Designing a nanobody against an RlpA-like protein

The target is an RlpA-like protein containing a double-psi beta-barrel domain.

Target sequence: MNVLATSFADPADVAAFKRCKAKGKSDMACFKVGDNGIGKWGHNTAQEHTPMCALPRDVWKKAGKKGGDKVRVWRDNRSVVGILGDTMPLTANIKNGAGIDLNPAFAKALGFKPPFLTPVNWEWYTDVN

Starting nanobody, numbered sequentially along the chain: QVQLVESGGGPVEAGGSLRLSCAASGRTSSIKAMAWFRQAPGKEREFLSVLRLGTGTTSIADSVKGRFTMSRDPAKITVYLQMNGLKPEDTAVYYCAADSSKFSTDVYYAEEYDDWGQGTQVTVSS

All structures and changes in binding described here are computed predictions, not measurements.

1. Problem: In the binder's CDR3, Asp99 forms a salt bridge with target Arg57, and Phe103 rests against target Ala9, Met88, Pro89 and Asp101. Would Asp99→Phe/Phe103→Glu be a stronger or a weaker candidate? Solution: Far weaker, the prediction says, and it cannot be placed reliably on the target. Removing a charge pair and putting an acid near Asp101 could both hurt, but their effects cannot be separated. The starting design remains the baseline.

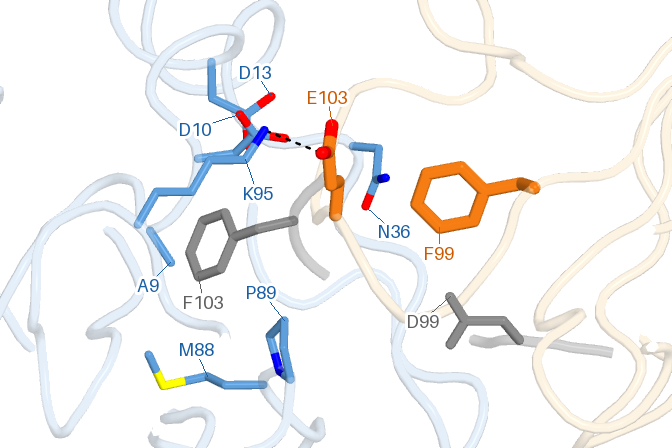
Asp99→Phe/Phe103→Glu near target Ala9, Met88 and Pro89, with old side chains gray, new ones orange and target residues blue. In every panel, a dashed line is a polar contact in that particular model; only those that persist from model to model count as bonds in the text.

2. Problem: Binder Asp114, in CDR3, forms salt bridges with target Lys40, Arg57 and Lys61. How does Asp114→Ile alter the interaction? Solution: The predicted interaction is diminished, and no dependable binding geometry emerges. Isoleucine cannot pair with this cluster of positive charges, which probably explains the loss. The baseline stands.

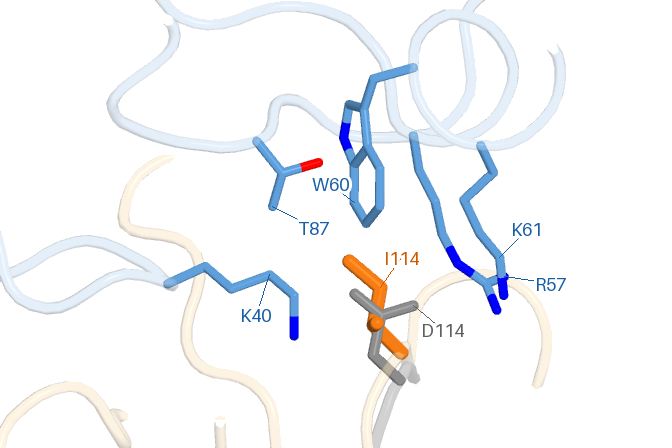
Asp114→Ile with target Lys40, Arg57 and Lys61.

3. Problem: Binder Ser30, in CDR1, lies against target Lys40. Is Ser30→Asp better, worse or a tie? Solution: Worse, as modelled, with the binder's placement uncertain. An acid beside a lysine looks attractive, so the known contacts do not explain the result. Ser30 stays.

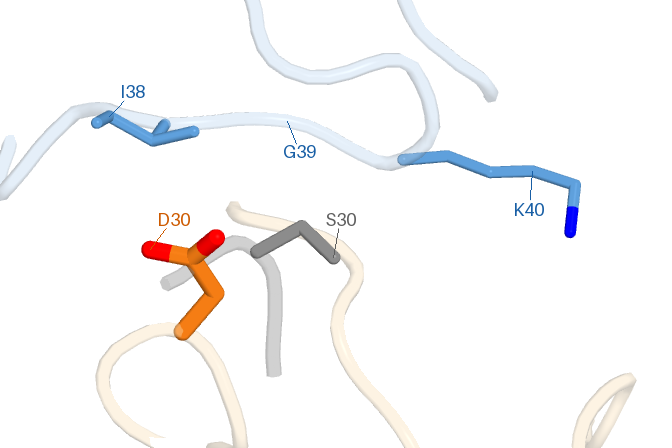
Ser30→Asp beside target Ile38, Gly39 and Lys40.

4. Problem: Binder Arg27, in CDR1, leans on target Trp41 and Gly42, while Asp115, in CDR3, only grazes target Lys40. Which word fits the binding of Arg27→Lys/Asp115→Asn, stronger or weaker? Solution: Much weaker, by prediction, with no trustworthy docked arrangement. Lysine lacks arginine's flat guanidinium group, and asparagine removes a negative charge near Lys40. Either might matter, and neither substitution is kept.

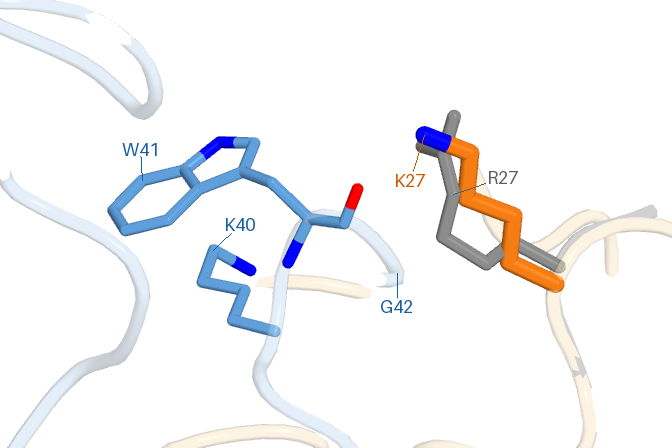
Arg27→Lys near target Lys40, Trp41 and Gly42, with the variant laid onto the earlier design's pose.

5. Problem: Binder Ser29, in CDR1, touches target Ile38 and hydrogen-bonds through its backbone to target Asn36. Tyr108, in CDR3, has no lasting target contact. Should Ser29→Leu/Tyr108→Gly bind more strongly or more weakly? Solution: More strongly, the model suggests. Leu29 keeps both interactions, and Gly108 stays clear of the target. Leucine may be a better hydrophobic partner for Ile38, though the gain cannot be assigned to either substitution alone. Both enter the baseline.

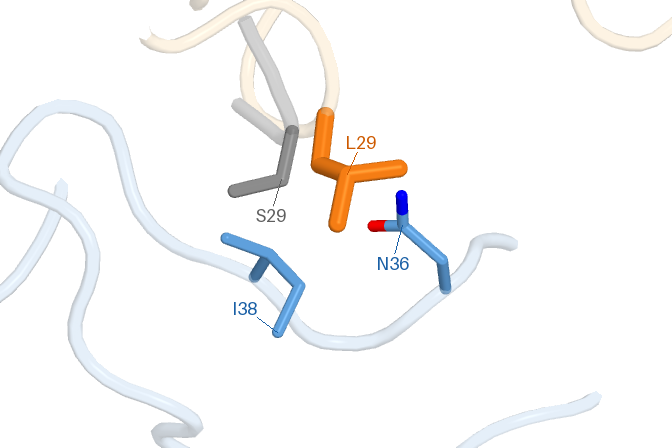
Ser29→Leu with target Asn36 and Ile38.

6. Problem: Binder Ser104, in CDR3, makes no persistent contact with the target. What does Ser104→Pro do to the interaction? Solution: The computed interaction is enhanced. Pro104 also stays off the target, and the binder loses the hydrogen bond from Lys32 to target Asn36 and the contact of Phe103 with target Met88. The contacts do not explain the gain, but proline may stiffen the loop in a useful shape. Pro104 joins the baseline.

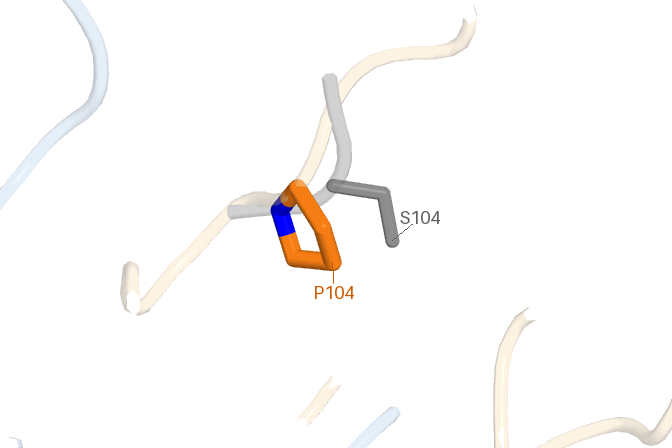
Ser104→Pro, with no target residue close enough to be drawn.

7. Problem: Binder Glu112, in CDR3, forms a salt bridge and a backbone hydrogen bond with target Arg57. It also rests on target Pro89 and Leu90 and hydrogen-bonds to Asn93 and the Leu90 backbone. Does Glu112→Gln rate as better, worse or a tie? Solution: Worse, in the prediction. Gln112 keeps the bonds involving backbone atoms and the Pro89 contact, but loses the salt bridge, the Asn93 bond and the packing against Leu90. The two side chains are similar in shape, so charge is the likely difference. Glu112 stays.

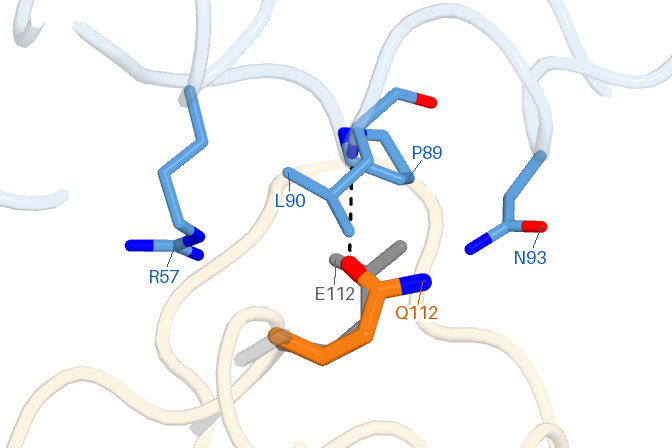
Glu112→Gln with target Arg57, Pro89, Leu90 and Asn93.

8. Problem: Binder Tyr109, in CDR3, sits against target Asn93. Is binding stronger or weaker with Tyr109→Asp? Solution: Neither; predicted binding is about equal. Asp109 only brushes target Leu90 and Asn93, which suggests that the ring's contact contributes little. The baseline keeps Tyr109.

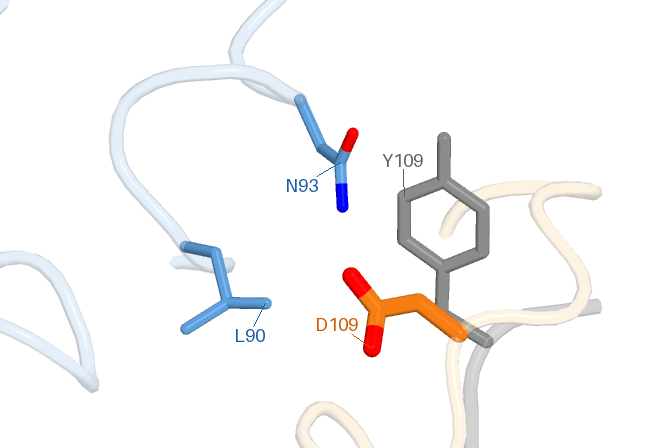
Tyr109→Asp near target Leu90 and Asn93.

9. Problem: Binder Ala33, in CDR1, has no regular contact with the target. Would Ala33→Ser make a stronger or a weaker candidate? Solution: Neither; it seems equivalent in the model. Ser33 finds no target partner either, so the added hydroxyl apparently has little to offer. The substitution is not carried forward.

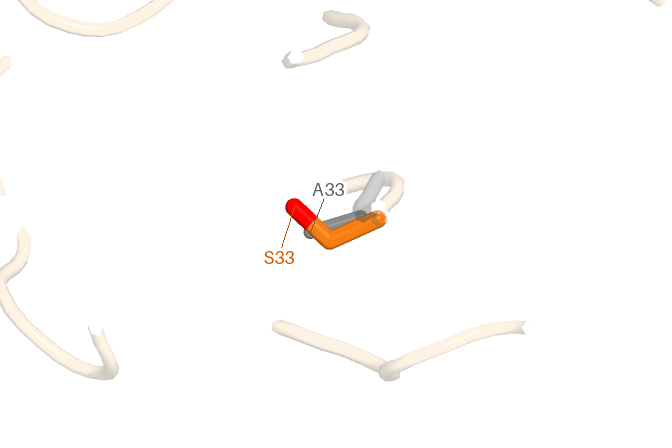
Ala33→Ser, with no target residue near enough to be shown.

10. Problem: Binder Tyr109 still rests on target Asn93. How does Tyr109→Asn change the interaction? Solution: It leaves the predicted interaction essentially unaltered. Asn109 skims target Leu90 and Asn93. Elsewhere, binder Phe103 loses touch with target Phe8 and Asp101, while binder Arg52 no longer sits near the like charge of target Lys95. With both an acid and an amide tolerated, position 109 appears peripheral. The baseline is unchanged.

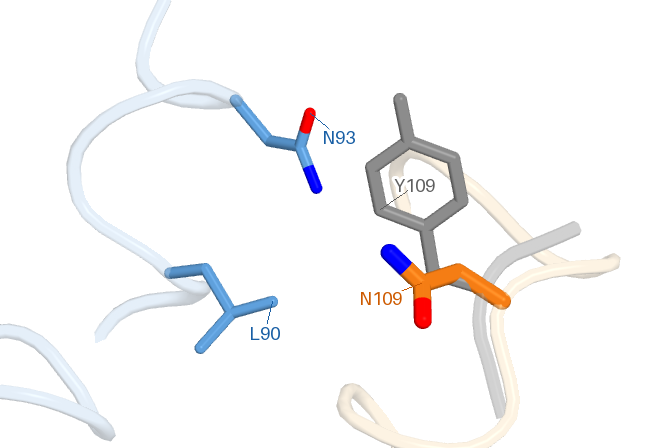
Tyr109→Asn near target Leu90 and Asn93.

11. Problem: Binder Asp99 pairs with Arg57, on a target helix. Which tag suits Asp99→Glu: better, worse or tie? Solution: Worse, as computed. Glu99 keeps the salt bridge, and contacts shift elsewhere: binder Lys32 regains its bond to target Asn36, for example, while binder Ser101 leaves target Thr87. These shifts give no clear explanation, though the longer side chain may reach Arg57 only by disturbing the loop. Asp99 stays.

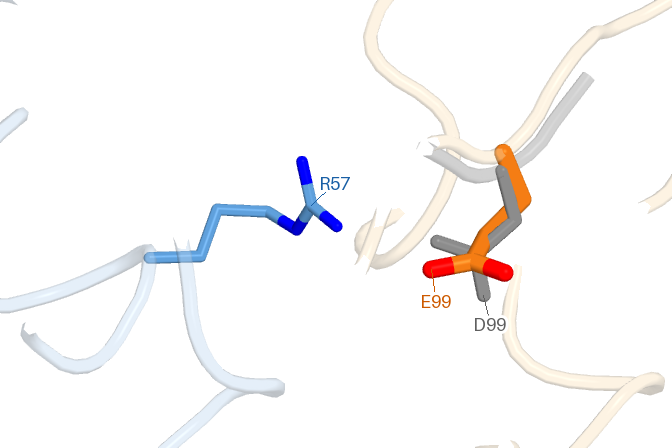
Asp99→Glu with target Arg57.

12. Problem: Binder Lys32, in CDR1, lies against target Asp35 and hydrogen-bonds to the backbone of target Ile38. Does Lys32→Arg make binding stronger or weaker? Solution: Stronger, according to the prediction. Arg32 keeps the Ile38 bond and forms salt bridges with target Asp35 and Asp86, while binder Asp114 regains its salt bridge to target Lys61. Arginine's longer reach and broad charged tip probably let it span acids that lysine does not. This candidate becomes the baseline.

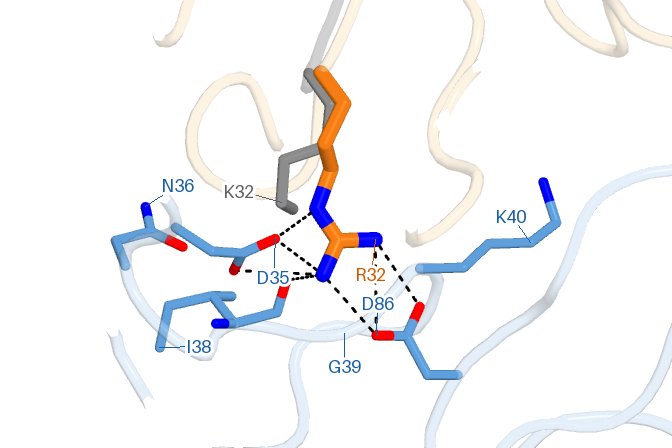
Lys32→Arg with target Asp35, Ile38 and Asp86.

13. Problem: Binder Glu112 holds its salt bridge to target Arg57 and its contacts with Pro89, Leu90 and Asn93. What effect does Glu112→Tyr have on the interaction? Solution: The modelled interaction is greatly diminished. Tyr112 touches Leu90 and hydrogen-bonds to Asn93 and, through its backbone, Arg57. It loses the salt bridge, the Pro89 contact and the bond to the Leu90 backbone, and binder Asp99 also parts from Arg57. As with glutamine, the missing charge probably hurts, and the bulky ring may add to the damage. Glu112 is retained.

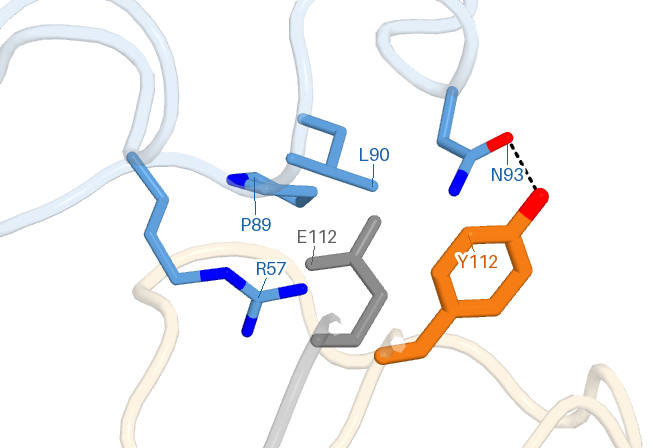
Glu112→Tyr with target Arg57, Pro89, Leu90 and Asn93.

14. Problem: In CDR3, binder Ser101 hydrogen-bonds to target Arg57 and touches Pro89, while binder Phe103 contacts target Phe8, Ala9 and Asp101. Is Ser101→Tyr/Phe103→Tyr better, worse or a tie? Solution: Far worse, by prediction. Tyr101 lies along target Thr87, Met88 and Pro89 without the Arg57 bond. Tyr103 touches target Ala9 and Asp10 and hydrogen-bonds to Asp101. Between them, binder Lys102 loses its backbone bond with target Thr87 and its contact with Asp101, and binder Leu29 also leaves target Ile38. The added bulk may dislodge the loop, but neither tyrosine can be blamed alone. The baseline holds.

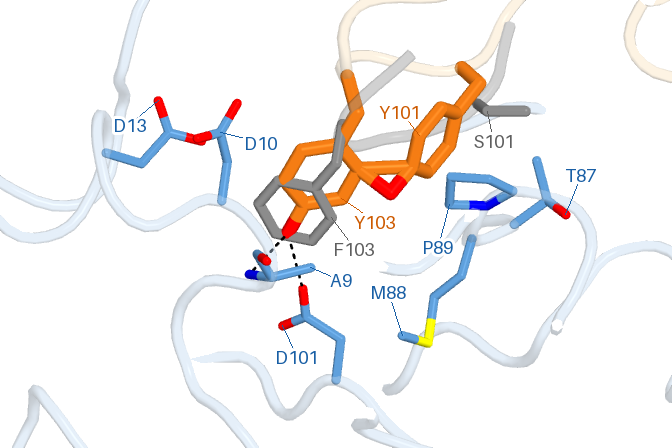
Ser101→Tyr/Phe103→Tyr with target Ala9, Asp10, Thr87, Met88, Pro89 and Asp101.

15. Problem: Binder Phe103 sits against target Phe8, Ala9 and Asp101. Pick the word for binding after Phe103→Ser: stronger or weaker? Solution: Stronger, in the computation. Ser103 touches only Ala9, but its neighbours gain. Binder Lys102 hydrogen-bonds to the backbone of target Ser7, Arg52 in CDR2 forms a salt bridge with target Asp13, and Arg32 settles against target Asp35. Binder Asp114 does give up target Lys61. A small, neutral residue may leave room for these polar interactions, and the ring appears dispensable. Ser103 enters the baseline.

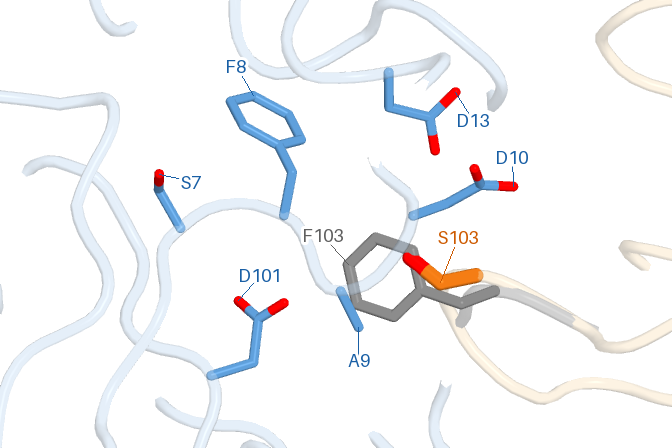
Phe103→Ser with target Ser7, Phe8, Ala9, Asp13 and Asp101.

16. Problem: Binder Val107, in CDR3, touches target Asn93. Would Val107→Pro be a stronger or a weaker candidate? Solution: Weaker, the model indicates. Pro107 has no lasting target contact, and binder Arg52 loses its salt bridges to target Asp10 and Asp13. Binder Ser103 trades target Ala9 for a hydrogen bond to Asp13, and binder Arg27 gains contact with target Trp41. Proline here probably bends the loop away from a favorable shape. Val107 stays.

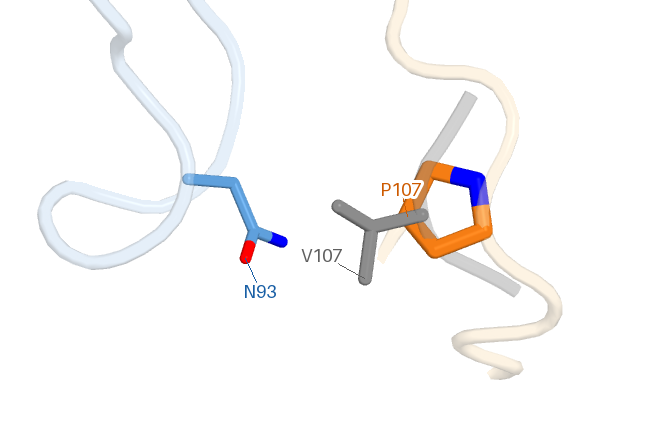
Val107→Pro near target Asn93.

The best design overall is candidate 15, which carries Ser29→Leu/Lys32→Arg/Phe103→Ser/Ser104→Pro/Tyr108→Gly. It is predicted to bind far better than the starting nanobody, and its interface is modelled with confidence.

Final sequence: QVQLVESGGGPVEAGGSLRLSCAASGRTLSIRAMAWFRQAPGKEREFLSVLRLGTGTTSIADSVKGRFTMSRDPAKITVYLQMNGLKPEDTAVYYCAADSSKSPTDVGYAEEYDDWGQGTQVTVSS

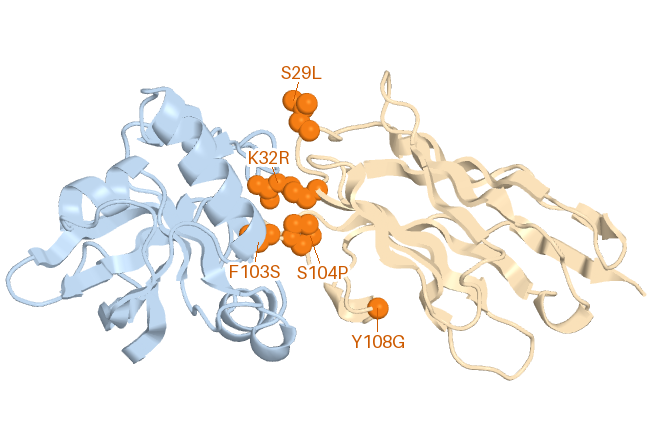
The whole final complex, with the target pale blue, the binder pale orange and side chains that differ from the start as orange spheres.

The predictions favor a binder that matches the target's charged patches. Target Arg57 and Lys40 call for acids, supplied by binder Asp99, Glu112 and Asp114. The acidic patches call for bases: binder Arg32 meets target Asp35 and Asp86, Arg52 meets Asp10 and Asp13, and Lys102 meets Asp101 while bonding to the backbones of Ser7 and Thr87.

Around these anchors, the favored binder has small, neutral side chains at positions 30, 101 and 103, Arg27 by target Trp41, Leu29 against target Ile38 and Val107 against target Asn93. Proline suits position 104, and positions 33 and 109 tolerate the changes tried.

The predictions argue against removing the charge at binder positions 112 or 114, lengthening Asp99, or placing aspartate at 30, proline at 107 or tyrosines together at 101 and 103.